The target is an ArsR family transcriptional regulator.

Target sequence: MTSDPLRPLVDTLKALAHPVRLRILALLHAGELCVCEVAEVLGLAPSTVSEHLTGLRRAGLVREWKVGRWVHVALSDEASARPLLEALWPLMAGAEAELSRDRAQAQALRCDPCTPSDCPPSRTFKEPA

Starting minibinder sequence: SADAVFDAFEREFNRLMREADYRRHRRHHRREFRRFRRNYERAKRRGPVSLDDLEDLAEDFYMNVPYGLSLRRAFMRLRAAA

Computed backbone of the complex, before any changes:
């Protein structure tokens, strides 16, 4: 009966209930990445990461766009996503060792010089505030 | 040529499959590489295969396996050397 006004929040919380998805959000908190870079860090196929990102995008938590053949991903700019994401970050403090390793691996990645120009070399990747 | 790049990439792929990072995924990687080889052989039966055509087929391979970015970098270096 009361699920209709709360349904969007329930769907968002369900989308968050996966350890891979939490790692993806923690990576994107540091900056935008290509899907292939996220996949490389997590040790997953890019197609598997794309499935997780579809769930996160449908929940309004990430946004995706193409540059040439590359799919880039970042946290959503939507005002509706911000309170949830801000509440999420401190709740993951217990996993900081794993999340720090993920960020270090992402920071070490670079677009290969042989990579098509659609993988932007100037992407900023910084430690979360 | 596309054959030369494919053969070099297969040698490099087999070398990489021996590294520790790939240990958990070797069966999956080998299955996807066999599919890539089959697709390449099929494409050659239809006509000449360009390096761009080979790259498109290779993209399907490394987009469907763990460590696909590393494999892509290996492919692109071999293509550039050809």
């Amino acid at each position: 009966m009361t699920s209709d006004p709360l349904r969007p929040l329930v769907d968002t919380l369900k989308a968050l209930a996966h350890p891979v998805r939490l790692r993806i959000l923690a990576l994107l908190h540091a900056g935008e990445l290509c899907v292939c870079e996220v996949a490389e860090v997590l040790g997953l196929a890019p197609s598997t990461v794309s499935e997780h990102l579809t769930g996160l995008r449908r929940a309004g938590l990430v946004r995706e766009w193409k540059v040439g053949r590359w799919v880039h991903v970042a946290l959503s700019d939507e005002a509706s996503a911000r309170p949830l994401l801000e509440a999420l970050w401190p709740l993951m403090a217990g996993a900081e060792a794993e999340l720090s390793r993920d960020r270090a691996q992402a920071q070490a990645l670079r677009c290969d010089p042989c990579t098509p120009s659609d993988c932007p070399p100037s992407r900023t990747f910084k430690e979360p505030a | 040529s596309a054959d030369a790049v494919f053969d070099a990439f297969e040698r490099e792929f087999n070398r990489l499959m021996r590294e520790a990072d790939y240990r958990r995924h070797r069966r999956h990687h080998r299955r996807e590489f066999r599919r890539f080889r089959r697709n390449y052989e099929r494409a050659k039966r239809r006509g000449p295969v360009s390096l761009d055509d080979l790259e498109d087929l290779a993209e399907d391979f490394y987009m469907n396996v763990p460590y696909g970015l590393s494999l892509r970098r290996a492919f692109m270096r071999l293509r550039a050397a050809a």

Every structure and effect on binding here is a computed prediction, presumably a reasonable guess but not a measurement.

## Trial 1: Gly68His

We begin with Gly68His in the binder's fourth helix, which is predicted to impair binding severely. Gly68 hydrogen bonds through its backbone to target Glu40, whereas the histidine variant cannot be placed reliably on the target. Perhaps such a close backbone approach leaves no room for a bulky side chain. The starting design remains our template, the running best on which each swap is made.

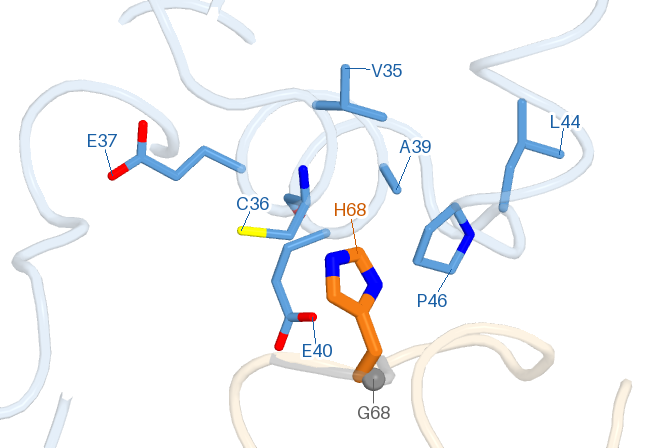
Gly68His laid onto the template's pose, with the old side chain gray, the new one orange, and target residues including Cys36, Glu37 and Glu40 blue. Here and below, any dashes link polar atoms that lie close in one sampled model; some don't hold up in repeat predictions, and the text doesn't count them.

## Trial 2: Asn64Glu

Asn64Glu, in the binder's third helix, comes out behind in the prediction. The asparagine hydrogen bonds to target Ser47. With glutamate, the binder's placement is too uncertain for us to say what becomes of that bond. We keep Asn64.

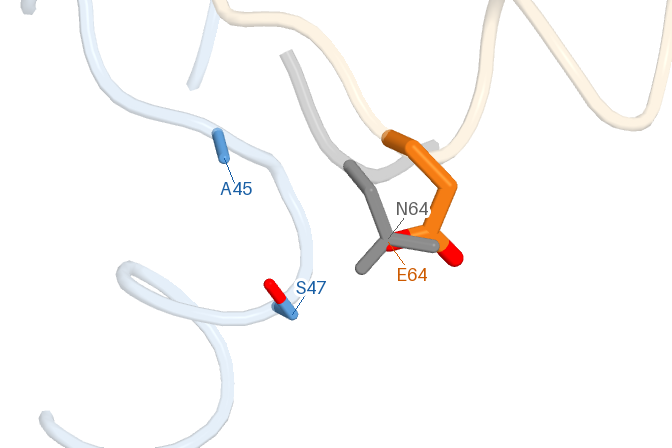
Asn64Glu beside target Ala45 and Ser47.

## Trial 3: Tyr67His

In the loop between those helices, Tyr67His ranks far worse. The tyrosine rests against target Glu40, and with histidine no dependable arrangement of the complex emerges. The larger ring may help seat the loop around that glutamate, though this is an inference. Tyr67 stays.

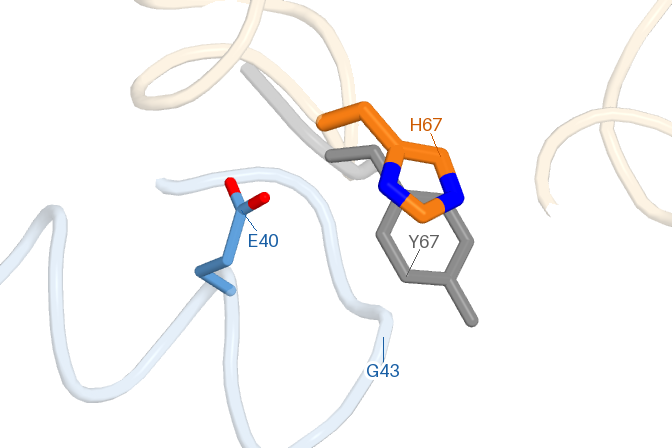
Tyr67His with target Glu40 and Gly43.

## Trial 4: Arg72Tyr

Back in the fourth helix, Arg72Tyr is predicted to improve binding. Arginine lies against target Trp70; tyrosine keeps that contact and also reaches target Asp118. A flat, rigid ring plausibly makes a better neighbor for this tryptophan than a flexible, charged chain does. Tyr72 goes into the template.

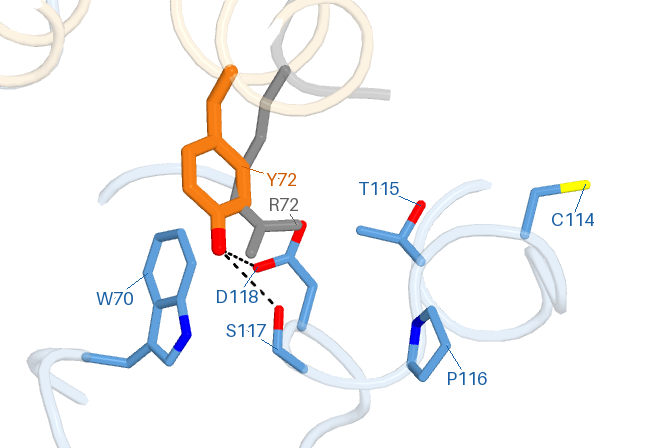
Arg72Tyr with target Trp70 and the loop from Cys114 to Asp118.

## Trial 5: Glu59Phe

Glu59Phe, in the third helix, comes out ahead in the prediction. We give up a salt bridge to target Arg69, and the phenylalanine instead packs against both Arg69 and Trp70 of the target. Binder Pro66 also gains contact with target Leu44.

Notice that an arginine offers more than charge: its carbon chain and flat end can support a ring. That packing, together with the tryptophan contact, seems to outweigh the lost ion pair. We carry Phe59 forward alongside Tyr72.

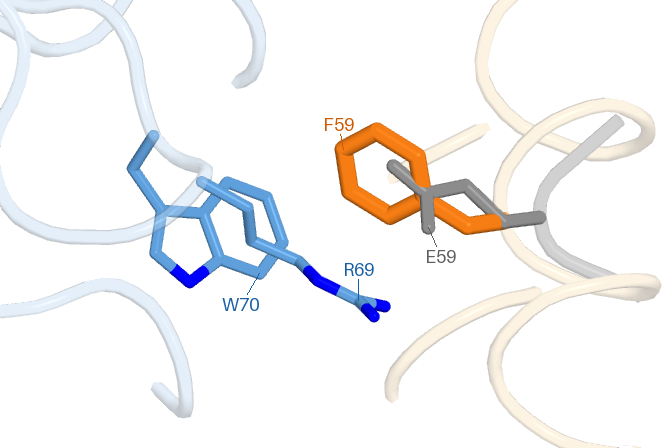
Glu59Phe next to target Arg69 and Trp70.

## Trial 6: Asn64Glu

Now Asn64Glu comes up again, and on this template it ranks about the same. Glutamate hydrogen bonds to target Ser47 just as asparagine does. This swap fell behind before Tyr72 and Phe59 were present, so better packing elsewhere may make the position more forgiving. The template retains Asn64.

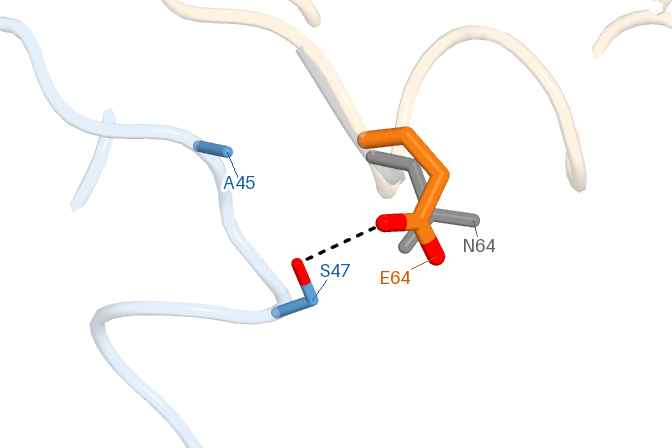
Asn64Glu shown with target Ala45 and Ser47.

## Trial 7: Arg73Leu

Arg73Leu, in the fourth helix, is predicted to destabilize the complex greatly. The arginine only grazes target Leu109, Thr115 and Ser117, and leucine finds no lasting partner. The binder also shifts on the target, and its Leu69 loses touch with target Cys36.

Those faint arginine contacts hardly explain so large a drop. Its positive charge may matter near this acidic stretch of the target. We keep Arg73.

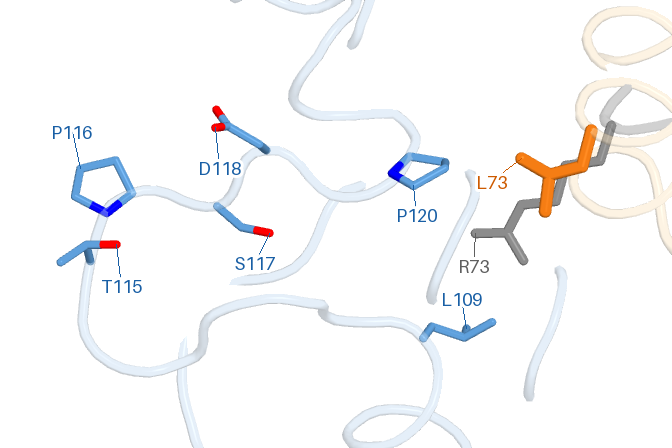
Arg73Leu among target residues including Leu109, Thr115, Ser117 and Asp118.

## Trial 8: Ser70Lys

Near the start of the fourth helix, Ser70Lys ranks worse. Serine hydrogen bonds to target Glu40 through both backbone and side chain. You might expect lysine to form a salt bridge there, but it merely brushes the glutamate, and binder Tyr67 loses its Glu40 contact too.

Elsewhere, binder Tyr62 gains packing on target Pro46 and Trp70, and binder Tyr72 hydrogen bonds to target Arg69, without making up the difference. Glu40 appears to need well-placed donors more than an opposite charge, and Ser70 stays.

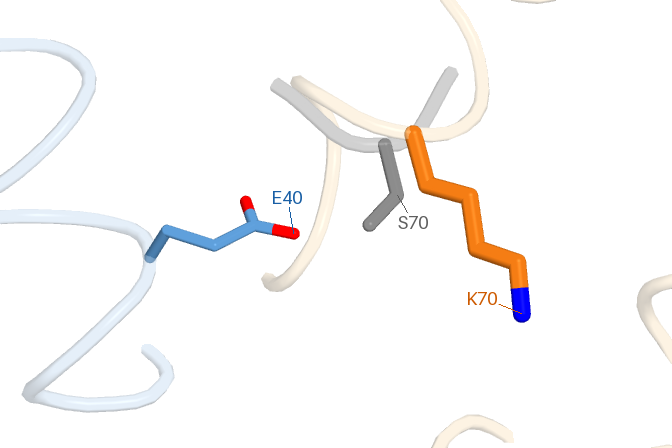
Ser70Lys beside target Glu40.

## Trial 9: Glu55Arg

Reversing a charge in the third helix, Glu55Arg is predicted to impair binding. Glutamate has only marginal contact with target Arg69 in this template, while the new arginine brings a like charge close to it, so repulsion is a likely cause. Binder Asn64 also loses its bond to target Ser47, although binder Tyr62 gains contact with target Cys36, Pro46 and Trp70. The swap is set aside.

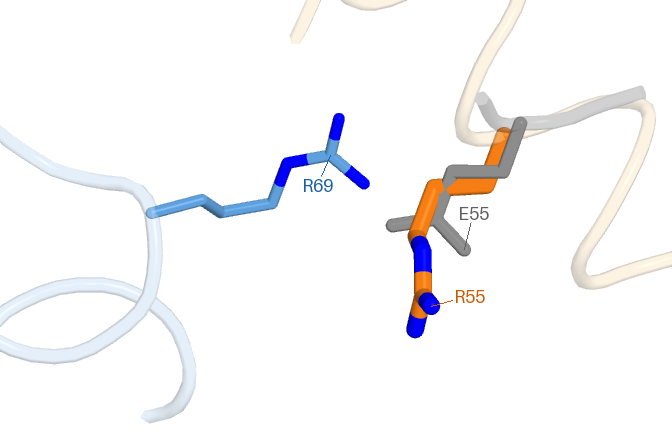
Glu55Arg near target Arg69.

## Trial 10: Tyr72Leu

Tyr72Leu comes out behind in the prediction. Leucine still meets target Trp70 but lacks the tyrosine's contact with target Asp118. Binder Arg73 gains packing and a salt bridge with target Asp112, and binder Tyr62 settles against target Pro46, yet these do not compensate. Being hydrophobic is apparently not enough at position 72, where the ring's shape or reach may count. We keep tyrosine.

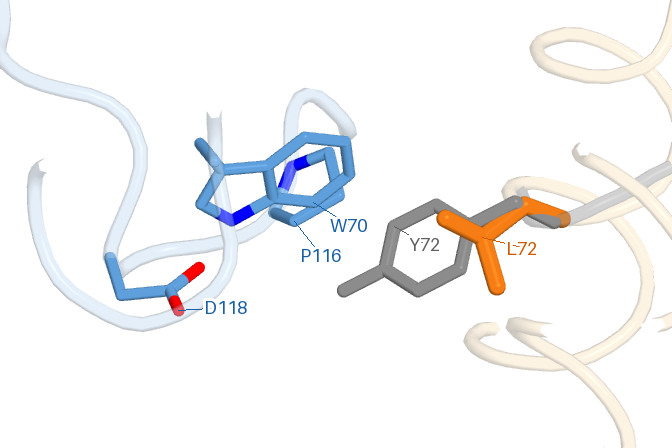
Tyr72Leu with target Trp70, Pro116 and Asp118.

## Trial 11: Leu69Ile

Leu69Ile, in the fourth helix, is predicted to destabilize the complex. Leucine nestles among target Cys36, Glu37, Glu40 and Leu109. Isoleucine holds on to Cys36 and Glu40, including the backbone hydrogen bond to Glu40, but loses Glu37 and Leu109. Next door, binder Ser70 loses its hydrogen bonds to Glu40, while binder Tyr62 gains packing on target Pro46 and Trp70.

Isoleucine branches closer to the backbone, which probably spoils the fit and disturbs its neighbor. Leu69 remains.

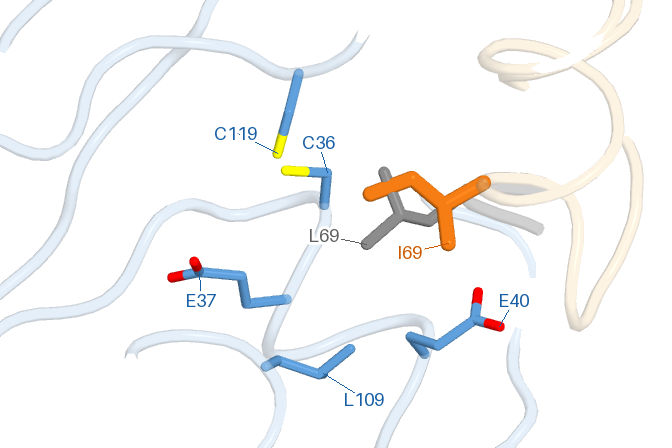
Leu69Ile among target Cys36, Glu37, Glu40, Leu109 and Cys119.

## Trial 12: Arg73His

Returning to position 73, we find that Arg73His ranks worse. Arginine's light touches on target Leu109, Thr115 and Ser117 give way to no persistent contact. Both histidine and leucine lack arginine's length and dependable positive charge, which could explain both results, though the contacts alone do not settle it. The template is unchanged.

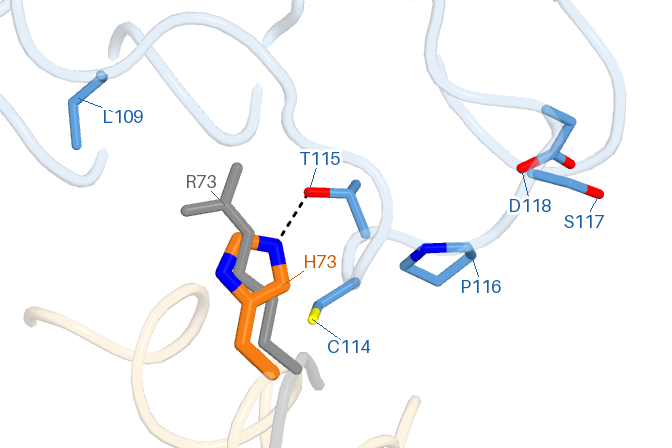
Arg73His with target Leu109 and the loop from Cys114 to Asp118.

## Trial 13: Asp56Glu

Asp56Glu, in the third helix, falls behind in the prediction. Either acid forms a salt bridge with target Arg69, so the contacts do not explain the difference. The longer chain might cost more to hold in place. We stay with Asp56.

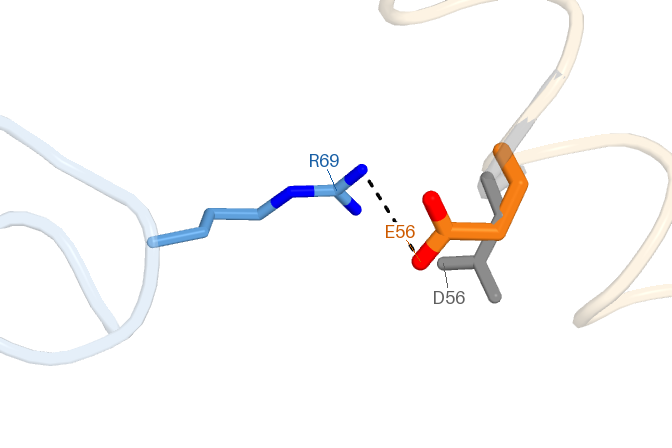
Asp56Glu beside target Arg69.

## Trial 14: Tyr62Met

Also in the third helix, Tyr62Met is predicted to stabilize the complex. The template's tyrosine only skims target Pro46, whereas methionine packs against target Cys36 and Trp70. Binder Asn64 loses its hydrogen bond to target Ser47, evidently an affordable loss. A flexible, nonpolar chain may fit between the cysteine and tryptophan more readily than a rigid ring. Met62 joins the template.

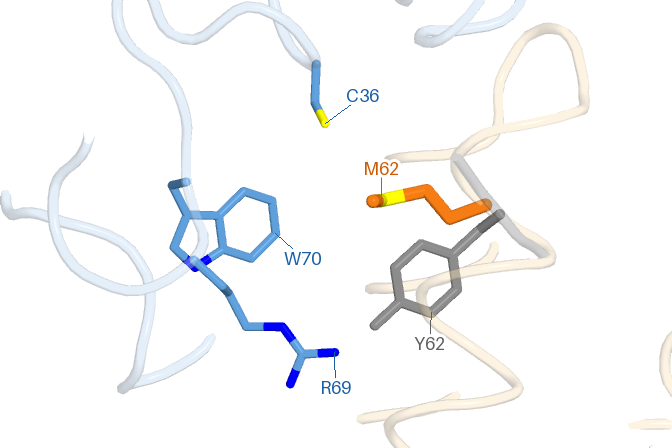
Tyr62Met with target Cys36, Arg69 and Trp70.

## Trial 15: Tyr72Ile

Tyr72Ile is predicted to impair binding. Tyrosine sits against target Trp70, but isoleucine scarcely reaches it, and binder Met62 loses its contact with that tryptophan as well. As with leucine, an aliphatic chain seems a poor substitute for the ring, which may also support the surrounding packing. Tyr72 stays.

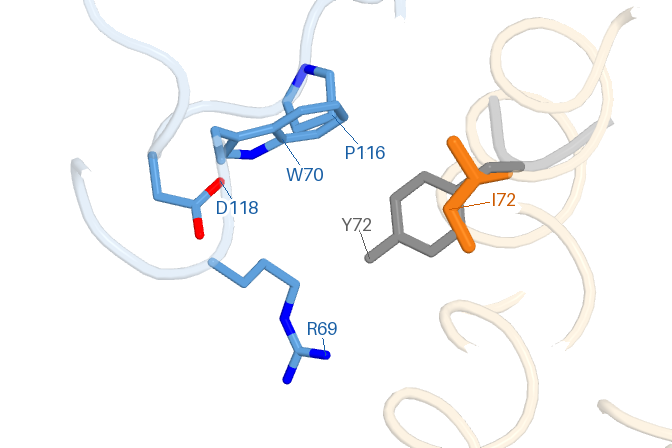
Tyr72Ile with target Arg69, Trp70, Pro116 and Asp118.

## Trial 16: Met63Leu

Met63Leu, in the third helix, comes out about level in the prediction. Both residues lean on target Pro46 and make the same hydrogen bonds to target Ser47. Those bonds use the binder's backbone, which probably explains why a similarly sized nonpolar side chain serves as well. The template keeps Met63.

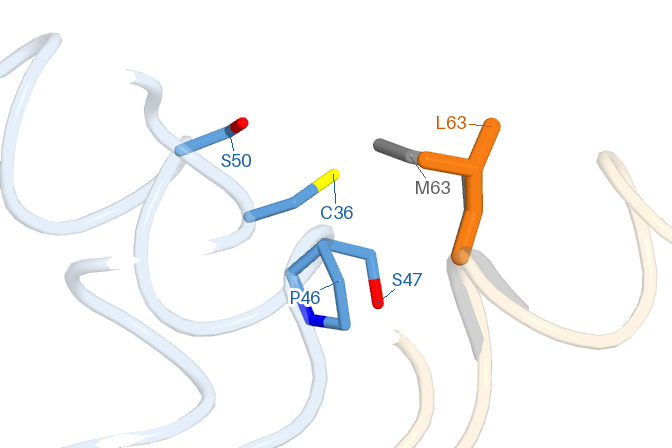
Met63Leu with target Cys36, Pro46, Ser47 and Ser50.

## What the predictions favor

The best design overall is the template from trial 14. It carries Glu59Phe, Tyr62Met and Arg72Tyr, ranks far better than the start, and has a confidently predicted interface.

Final sequence: SADAVFDAFEREFNRLMREADYRRHRRHHRREFRRFRRNYERAKRRGPVSLDDLEDLAFDFMMNVPYGLSLYRAFMRLRAAA

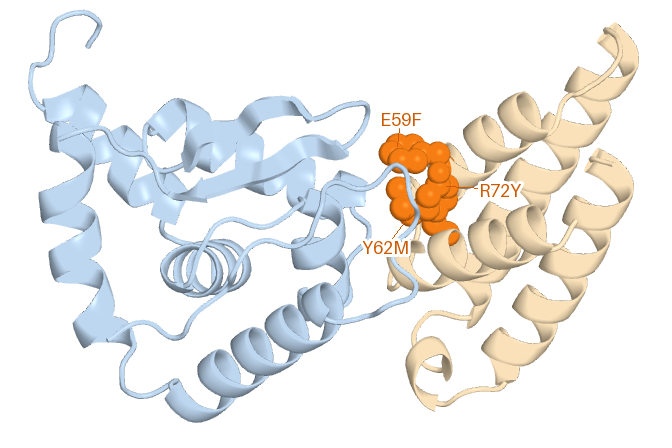
The whole final complex, with the target pale blue, the binder pale orange, and side chains that differ from the start as orange spheres.

So what does this target want? Around its Glu40, the predictions favor a precise fit from binder positions 67 to 70: a tyrosine to pack, a glycine to approach closely, a leucine to cover the neighboring surface, and a serine to hydrogen bond. Histidine at 67 or 68, isoleucine at 69 and lysine at 70 are all disfavored.

Around target Trp70, they favor aromatic rings at binder positions 59 and 72, with a flexible methionine at 62. Branched aliphatic chains at 72 fall short. Beside target Pro46 and Ser47 there is more latitude: binder position 63 accepts methionine or leucine while its backbone supplies hydrogen bonds, and the bond from Asn64 appears dispensable in the final setting.

Finally, the predictions favor complementary charges. In the final model, binder Glu55 and Asp56 form salt bridges with target Arg69, although Glu55 also lies near the like charge of target Asp118, and binder Arg73 pairs with target Asp112. The predicted preference is to avoid a positive charge at 55, keep the shorter acid at 56, and retain the long, positive arginine at 73, even when its contacts look faint.